# Mutating a minibinder against a DUF433 domain-containing protein

The surface that this binder covers on its target, a bacterial DUF433 domain-containing protein, is part helix and part loop. An isoleucine and neighbouring tyrosines offer a nonpolar patch, while charged side chains and exposed backbone offer salt bridges and hydrogen bonds. Every structure and binding effect described here, however plausible, is computed rather than measured.

Target sequence: MNTKGRKPDPPGDWRDRISVDPNVCHGKPCIKGTRIMVSIILDYLSASEPVEEIVRQYPSLTREDIQAAMQYAAWLAHEEEEHPLHSETTV

Starting binder, 89 residues: MSKKELIKLIRKETKNAVKELRKKGGKGKISARILKSQAEQAIDIAEDADKDDPDVKDFINMARNQIKKGDKETAKIFKLYIEIAKQNA

Structure prediction before any mutation:
Amino acid sequence: MNTKGRKPDPPGDWRDRISVDPNVCHGKPCIKGTRIMVSIILDYLSASEPVEEIVRQYPSLTREDIQAAMQYAAWLAHEEEEHPLHSETTV
Amino acid sequence: MSKKELIKLIRKETKNAVKELRKKGGKGKISARILKSQAEQAIDIAEDADKDDPDVKDFINMARNQIKKGDKETAKIFKLYIEIAKQNA
């Protein structure tokens, strides 16, 4: 009955795997249940590291977690063009 | 070395390593952005995590793998990451 902490209101697979919680990573997006920031995953990917290398460095991550990080970045890219989150809550 | 002193040293060594990585044209074995984010993770672990937290194990594993790559400019900082993660354990 109590599924409240599993998925946020908006639909999306990445929301099920990414935690944005003041008590975890000081509100920075992290893989749920870890302190591994989404930014670290994205920086590995942007450096052309294969997913296998990321999992070797962080064995607790799944391929689904890494996909969720990419989906989060895609969502951010769309949101920055649609509404300026940074003008309100960028701290 | 105390936890506070380790955090200060990690911040200092991160600044130095970021400068050296940027001099290499950004195509090094680890990007400056990754290293900065890992320093933040190290500090967060030092302040809040305990040794049974799975991200502490992942962080130590990452640091060991980076030391194995033999990058002289960053080896010192990865050793500091292991040291501070063990103090939290």
């Amino acid at each position: 009955m109590n599924t409240k902490g599993r998925k946020p209101d908006p639909p999306g697979d990445w929301r099920d795997r990414i935690s944005v919680d003041p008590n975890v990573c000081h509100g920075k997006p992290c893989i749920k249940g870890t302190r591994i920031m989404v930014s670290i995953i994205l920086d590995y990917l942007s450096a052309s590291e294969p997913v296998e290398e990321i999992v070797r460095q962080y064995p607790s991550l799944t391929r689904e977690d890494i996909q969720a990080a990419m989906q989060y970045a895609a969502w951010l890219a769309h949101e920055e063009e649609e509404h300026p989150l940074h003008s309100e809550t960028t701290v | 070395m105390s936890k506070k002193e380790l955090i200060k040293l990690i911040r200092k060594e991160t600044k130095n390593a970021v400068k050296e990585l940027r001099k290499k044209g950004g195509k090094g074995k680890i990007s400056a952005r990754i290293l900065k984010s890992q320093a933040e993770q190290a500090i967060d672990i030092a302040e809040d995590a305990d040794k049974d937290d799975p991200d502490v194990k992942d962080f130590i594993n990452m640091a060991r793998n980076q030391i194995k790559k033999g990058d002289k400019e960053t080896a010192k900082i990865f050793k500091l990451y292991i040291e501070i993660a063990k103090q939290n354990a």

The binder meets the target mainly through helices 2 and 3. Helix 2 lies across target Ile40, Asp43 and Tyr44 and reaches His26 and Arg35. Helix 3 also touches target Arg35 and follows the stretch from Glu53 to Ser60. Each step mutates the best design so far, and its mutations are carried forward only if predicted binding improves.

## Step 1: p.Gln38Trp

Binder Gln38, in helix 2, hydrogen-bonds to target Tyr44 and Tyr58. With tryptophan here, predicted binding parallels that of the starting design. The new ring rests against Tyr44 and still bonds to Tyr58, probably trading a polar contact for packing of similar worth. Gln38 stays.

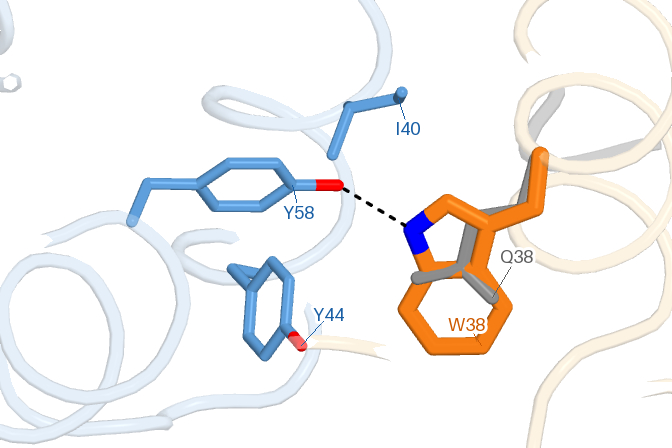
The p.Gln38Trp mutation, with the old side chain in gray, the new one in orange, and target Ile40, Tyr44 and Tyr58 in blue. Only one of the repeated predictions is pictured each time, with dashes for its possible hydrogen bonds; a bond that most other predictions lack is treated as absent in the text.

## Step 2: p.Ala17Phe

Binder Ala17 sits in helix 1 and has no lasting contact with the target. Changing it to phenylalanine is predicted to leave an equally good binder. The ring finds no partner on the target either, which likely explains the result, and it is not kept.

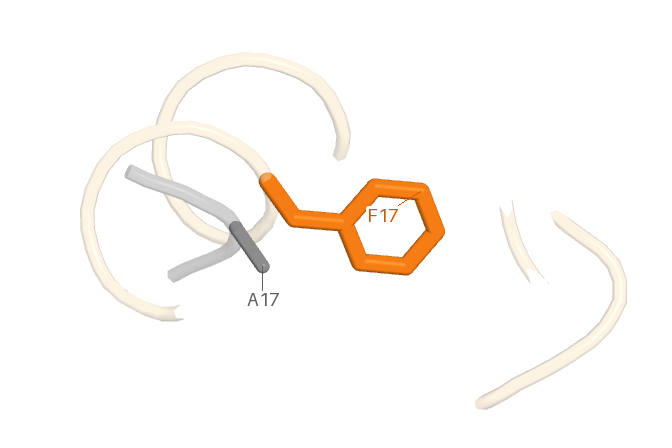
The p.Ala17Phe mutation, with no target residue near enough to draw.

## Step 3: p.Ser37Gly, p.Asp44Asn and p.Asp58Leu

In binder helix 2, Ser37 touches target Ile40, while Asp44 hydrogen-bonds to His26 and forms a salt bridge with Arg35. In helix 3, Asp58 lies against target Pro59 and bonds to Ser60. The model says these mutations together weaken the interface, so they are dropped.

The complex cannot be placed reliably, leaving the new contacts unknown. Glycine may loosen the helix, asparagine lacks the charge, and leucine's side chain cannot hydrogen-bond, but their effects cannot be separated.

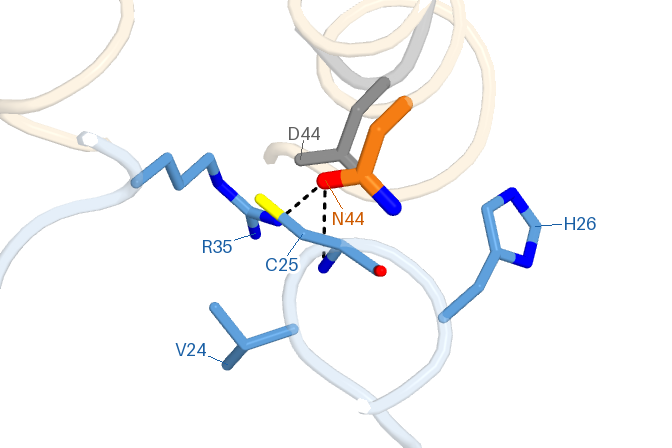
The p.Asp44Asn mutation beside target Val24, Cys25, His26 and Arg35.

## Step 4: p.Ser31Gln, p.Asp44His and p.Pro54Gly

Binder Ser31, in a loop, and Pro54, in helix 3, have no regular target partners, whereas Asp44 engages target His26 and Arg35. The triple mutant is expected to bind no differently and is set aside.

Gln31 and Gly54 remain unengaged, and His44 leans on target Cys25. Target Arg35 swaps its salt bridge with binder Asp53 for one with Asp48, and binder Ile30 meets target Ala47. Gains and losses plausibly cancel.

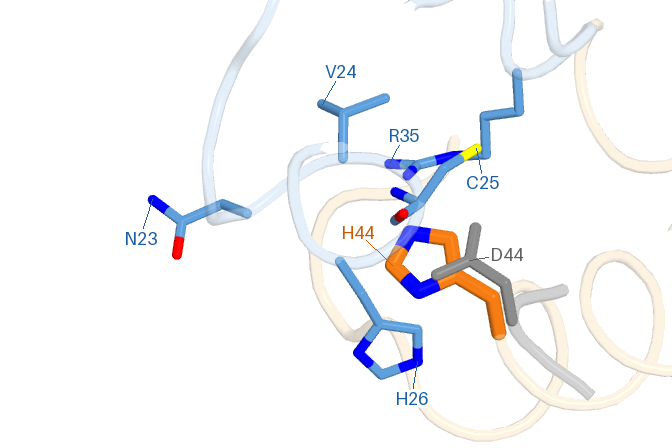
The p.Asp44His mutation beside target Asn23, Val24, Cys25, His26 and Arg35.

## Step 5: p.Lys69Tyr

Binder Lys69, in helix 3, forms a salt bridge with target Glu53. The tyrosine variant's predicted binding roughly matches that of the best design so far. Tyrosine makes no persistent contact, suggesting that the lost bridge contributes little, as is common for exposed charge pairs. Lys69 stays.

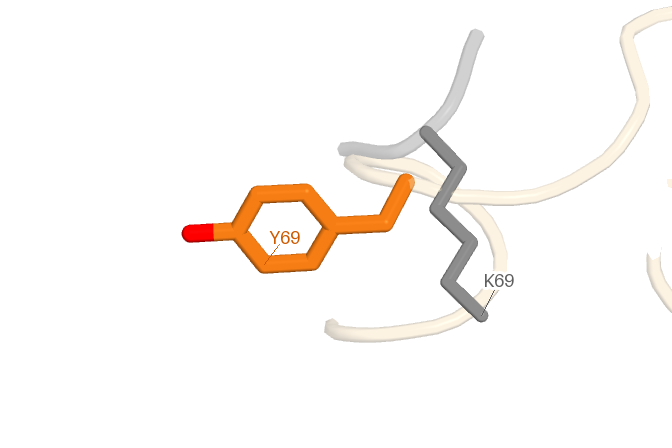
The p.Lys69Tyr mutation, with the old binder laid onto the new pose and no target residue near enough to draw.

## Step 6: p.Gln66Met

Binder Gln66, in helix 3, only grazes target Tyr44 and Gln57. Methionine leaves the binder about as good in the prediction and is not retained. It merely brushes Gln57, and a new contact between binder Ile34 and target Ala47 apparently adds little.

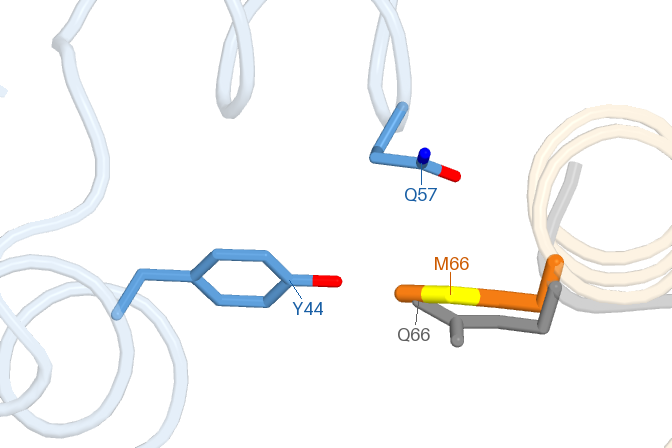
The p.Gln66Met mutation beside target Tyr44 and Gln57.

## Step 7: p.Asp44Gly

Glycine removes the side chain that links binder Asp44 to target His26 and Arg35. The model says the interface keeps its strength, although Gly44 holds no stable contact. The aspartate's polar bonds may do little more than repay the cost of shedding water. With nothing gained, Asp44 stays.

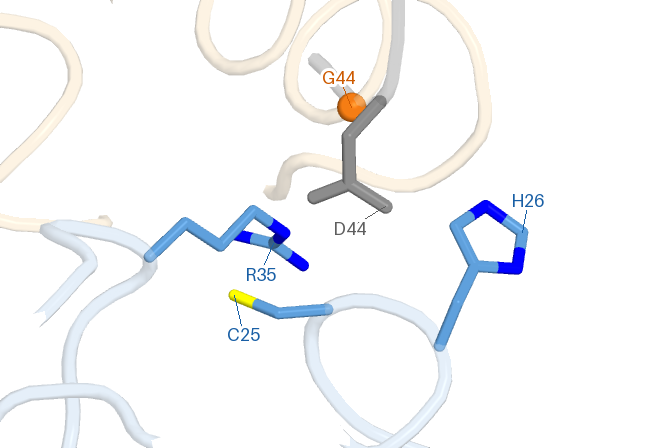
The p.Asp44Gly mutation beside target Cys25, His26 and Arg35.

## Step 8: p.Gln41Tyr

Binder Gln41, in helix 2, bonds to the backbone of target Arg35 and touches Ile40. Tyrosine is predicted to make the design bind no differently. The ring lies against Arg35, perhaps offsetting the loss of the glutamine's contacts and of binder Asp44's salt bridge to that arginine. Gln41 is retained.

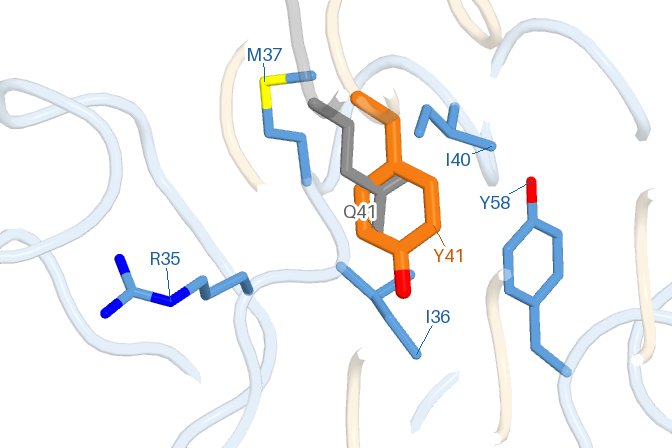
The p.Gln41Tyr mutation beside target Arg35, Ile36, Met37, Ile40 and Tyr58.

## Step 9: p.Arg33Leu

Binder Arg33, in helix 2, rests against target Asp43 and pairs with its charge. The leucine variant's computed binding is on a par with the best design so far, so Arg33 stays. Leucine hardly reaches Asp43, while binder Ile30 gains contact with target Ala47. Either the bridge is worth little or this packing compensates.

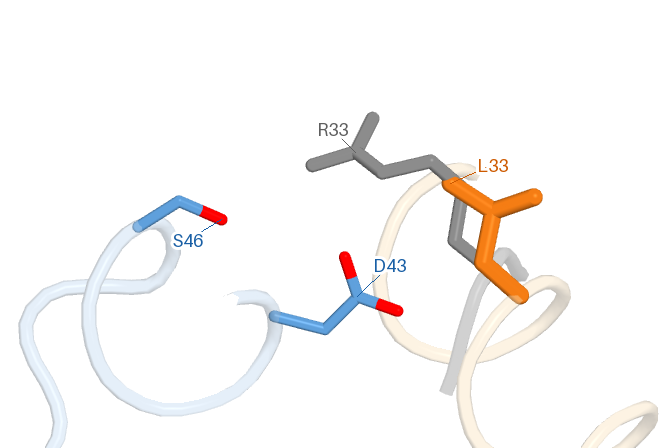
The p.Arg33Leu mutation beside target Asp43 and Ser46.

## Step 10: p.Gln38Leu

Binder Gln38, the hydrogen-bond partner of target Tyr44 and Tyr58, now becomes leucine. The result is predicted to be a stronger binder and becomes the best design so far.

Leu38 gives up those bonds and nestles against target Ile40. Burying nonpolar surface there probably pays better. Since tryptophan brings no gain, shape seems to matter as well as hydrophobicity.

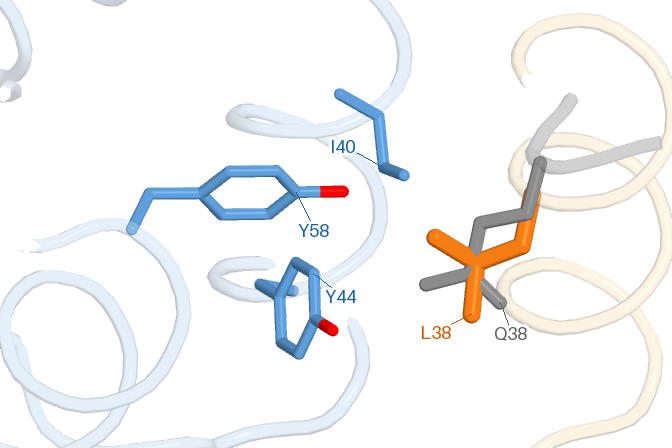
The p.Gln38Leu mutation beside target Ile40, Tyr44 and Tyr58.

## Step 11: p.Asp58Glu

In the Leu38 design, binder Asp58 hydrogen-bonds to target Ser60. The model says glutamate strengthens the interface, and it is carried forward.

Glu58 bonds to both the side chain and backbone of Ser60 and lies along target Tyr58 and Pro59. Binder Gln41 also regains contact with target Ile40. The extra methylene likely lets the same charge reach this loop more comfortably.

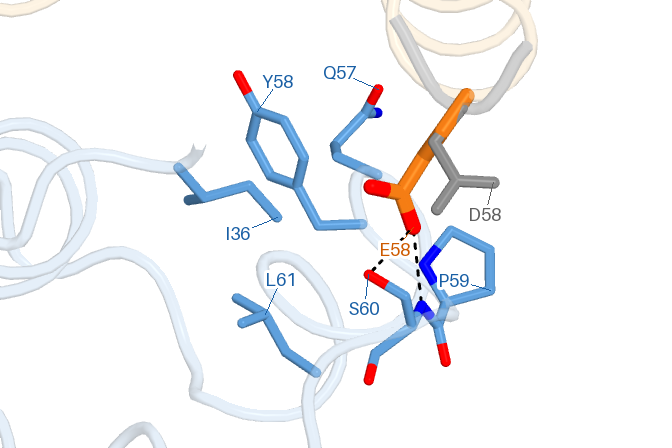
The p.Asp58Glu mutation beside target Ile36, Gln57, Tyr58, Pro59, Ser60 and Leu61.

## Step 12: p.Asn65Ile

Binder Asn65, in helix 3, now only skims target Arg56 and Gln57. Isoleucine is expected to make the design bind better, and it is kept.

Ile65 presses against both residues, and binder Gln66 gains a hydrogen bond to Gln57. Arginine and glutamine have polar tips but hydrocarbon stems, which may be why a nonpolar partner suits them.

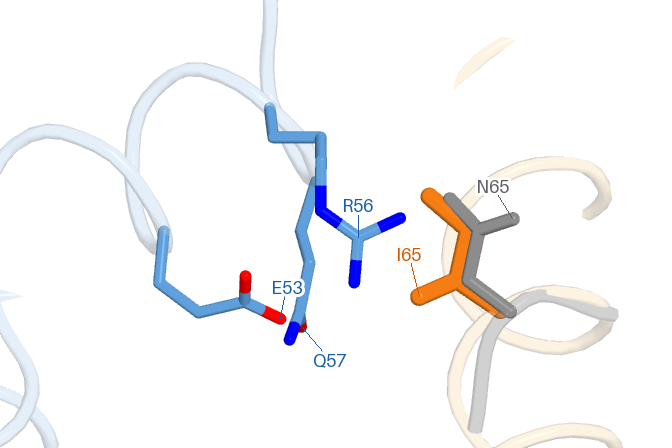
The p.Asn65Ile mutation beside target Glu53, Arg56 and Gln57.

## Step 13: p.Asp55Glu

Binder Asp55, early in helix 3, sits against target Thr34 and Arg35 and bonds to the Arg35 backbone. In predicted binding, the glutamate variant falls far below the best design so far and is discarded.

Glu55 keeps the Arg35 contacts but loses Thr34, which hardly explains so large a drop. Possibly the longer side chain fits poorly this close to the target backbone.

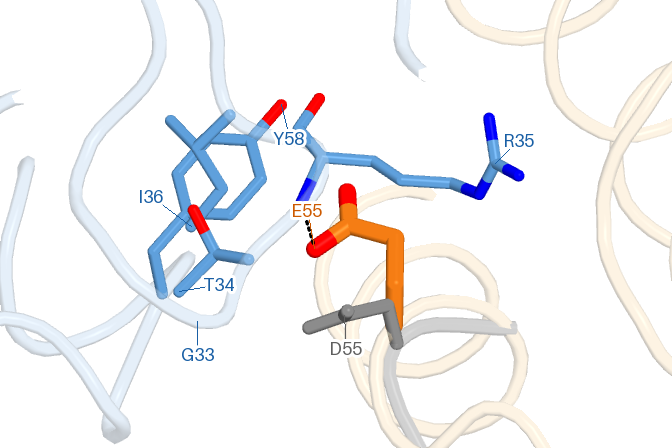
The p.Asp55Glu mutation beside target Gly33, Thr34, Arg35, Ile36 and Tyr58.

## Step 14: p.Leu38Phe, p.Asp44Phe and p.Lys69Glu

Binder Leu38 touches target Ile40, Asp44 engages target Cys25 and Arg35, and Lys69 pairs with target Glu53. Mutating all three leaves a far weaker binder in the prediction, and none of the changes is kept.

The modelled arrangement is too uncertain to show contacts. The rings may crowd the interface, and Glu69 may repel Glu53, but no single mutation can be blamed.

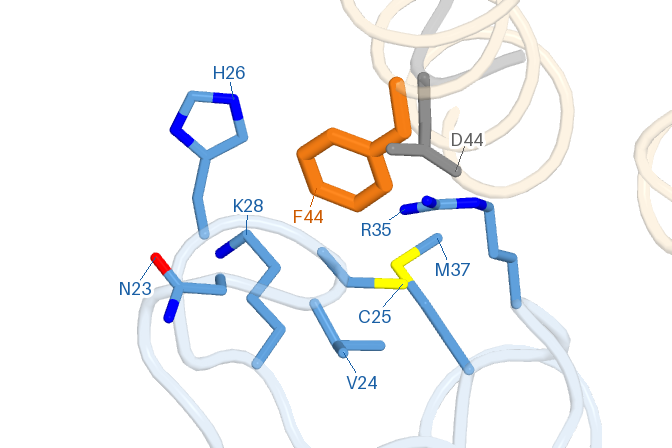
The p.Asp44Phe mutation among target residues including Cys25, His26, Lys28, Arg35 and Met37.

## Step 15: p.Ala17Val

Binder Ala17 still lies outside the interface. The model says valine leaves binding essentially unchanged, so alanine stays. Like phenylalanine, valine finds no target partner, suggesting that this helix 1 position has little influence.

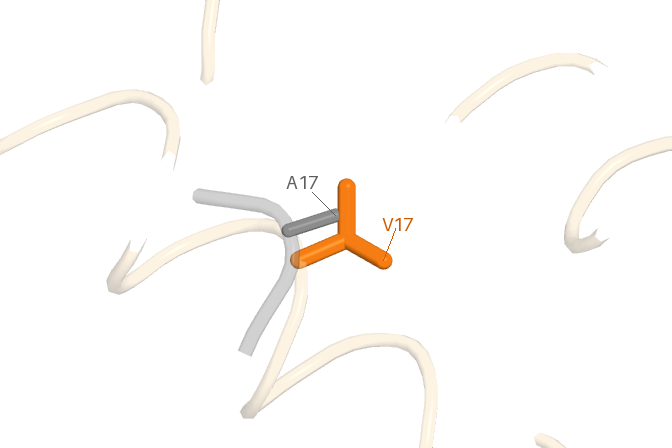
The p.Ala17Val mutation, with no target residue near enough to draw.

## Step 16: p.Ile30Pro, p.Ile34Leu and p.Asp55Ala

Binder Ile30, in a loop, has no consistent target contact. Ile34, in helix 2, rests on target Asp43 and Tyr44, and Asp55 engages target Thr34 and Arg35. Together, the mutations are predicted to make the design bind better, and all three are carried forward.

Pro30 stays unengaged, Leu34 keeps the same partners, and Ala55 touches Arg35 without the hydrogen bond. Binder Asn61 regains bonds to the backbone of target Arg56 and Gln57, while binder Arg33 loses its packing against Asp43 and Gln66 loses a bond to Tyr44. A smaller residue at 55 may help helix 3 settle, consistent with glutamate's poor result, but the other mutations could equally supply the gain.

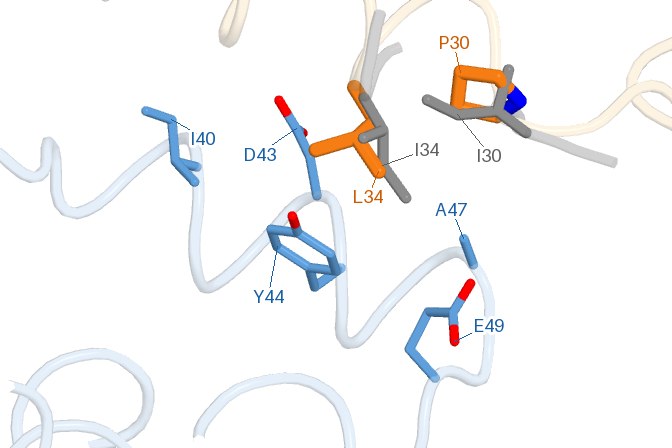
The p.Ile34Leu and p.Ile30Pro mutations with target Ile40, Asp43, Tyr44, Ala47 and Glu49.

## Step 17: p.Asp48Gln

Binder Asp48, at the end of helix 2, bonds through its own backbone to target Arg35. The glutamine variant's predicted binding parallels that of the best design so far, so Asp48 stays.

Gln48 bonds to the backbone of target Pro22, Asn23 and His26 and to the His26 side chain, and it lies against Asn23 and His26. These new bonds may simply replace ones made with water.

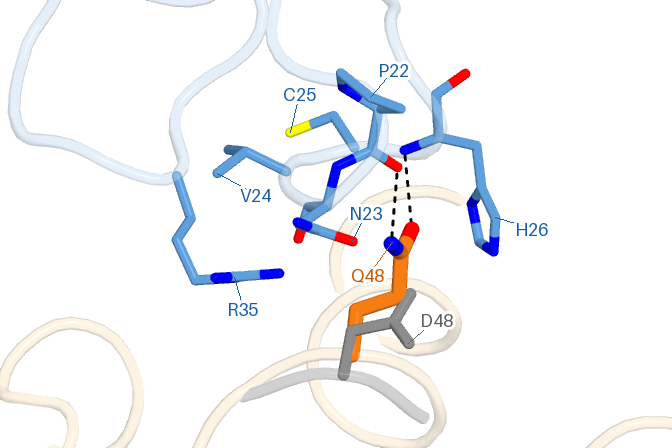
The p.Asp48Gln mutation among target residues including Pro22, Asn23, His26 and Arg35.

## The resulting design

The best design overall comes from step 16 and carries p.Ile30Pro, p.Ile34Leu, p.Gln38Leu, p.Asp55Ala, p.Asp58Glu and p.Asn65Ile. It is predicted to bind far better than the starting design, with a confidently modelled interface.

Final sequence: MSKKELIKLIRKETKNAVKELRKKGGKGKPSARLLKSLAEQAIDIAEDADKDDPAVKEFINMARIQIKKGDKETAKIFKLYIEIAKQNA

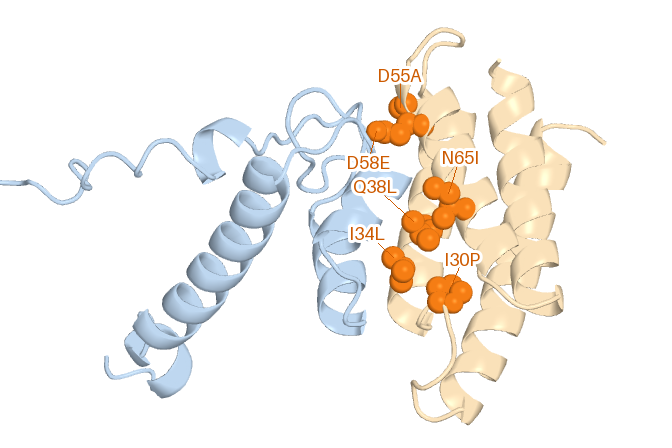
The whole final complex, with the target in pale blue, the binder in pale orange, and side chains that differ from the start as orange spheres.

## What this target wants from a binder

The predictions favor aliphatic packing combined with well-placed hydrogen bonds. The clearest evidence supports leucine at binder position 38 against target Ile40, glutamate at 58 reaching target Ser60, and isoleucine at 65 against target Arg56 and Gln57. Binder Pro30, Leu34 and Ala55 are favored as a group.

In the modelled complex, binder Leu34 and Met62 add nonpolar cover over the target's tyrosines, while Gln41 and Asn61 bond to its backbone. Binder Arg33, Asp44 and Lys69 supply salt bridges, but each can be replaced individually in the starting design at little predicted cost. Neither bulk at binder position 17 nor extra polar contacts at 48 improves the prediction.

The predictions argue most directly against glutamate at binder position 55. They also disfavor combining Gly37, Asn44 and Leu58, and strongly disfavor combining phenylalanines at 38 and 44 with glutamate at 69, a position that faces acidic residues on the target.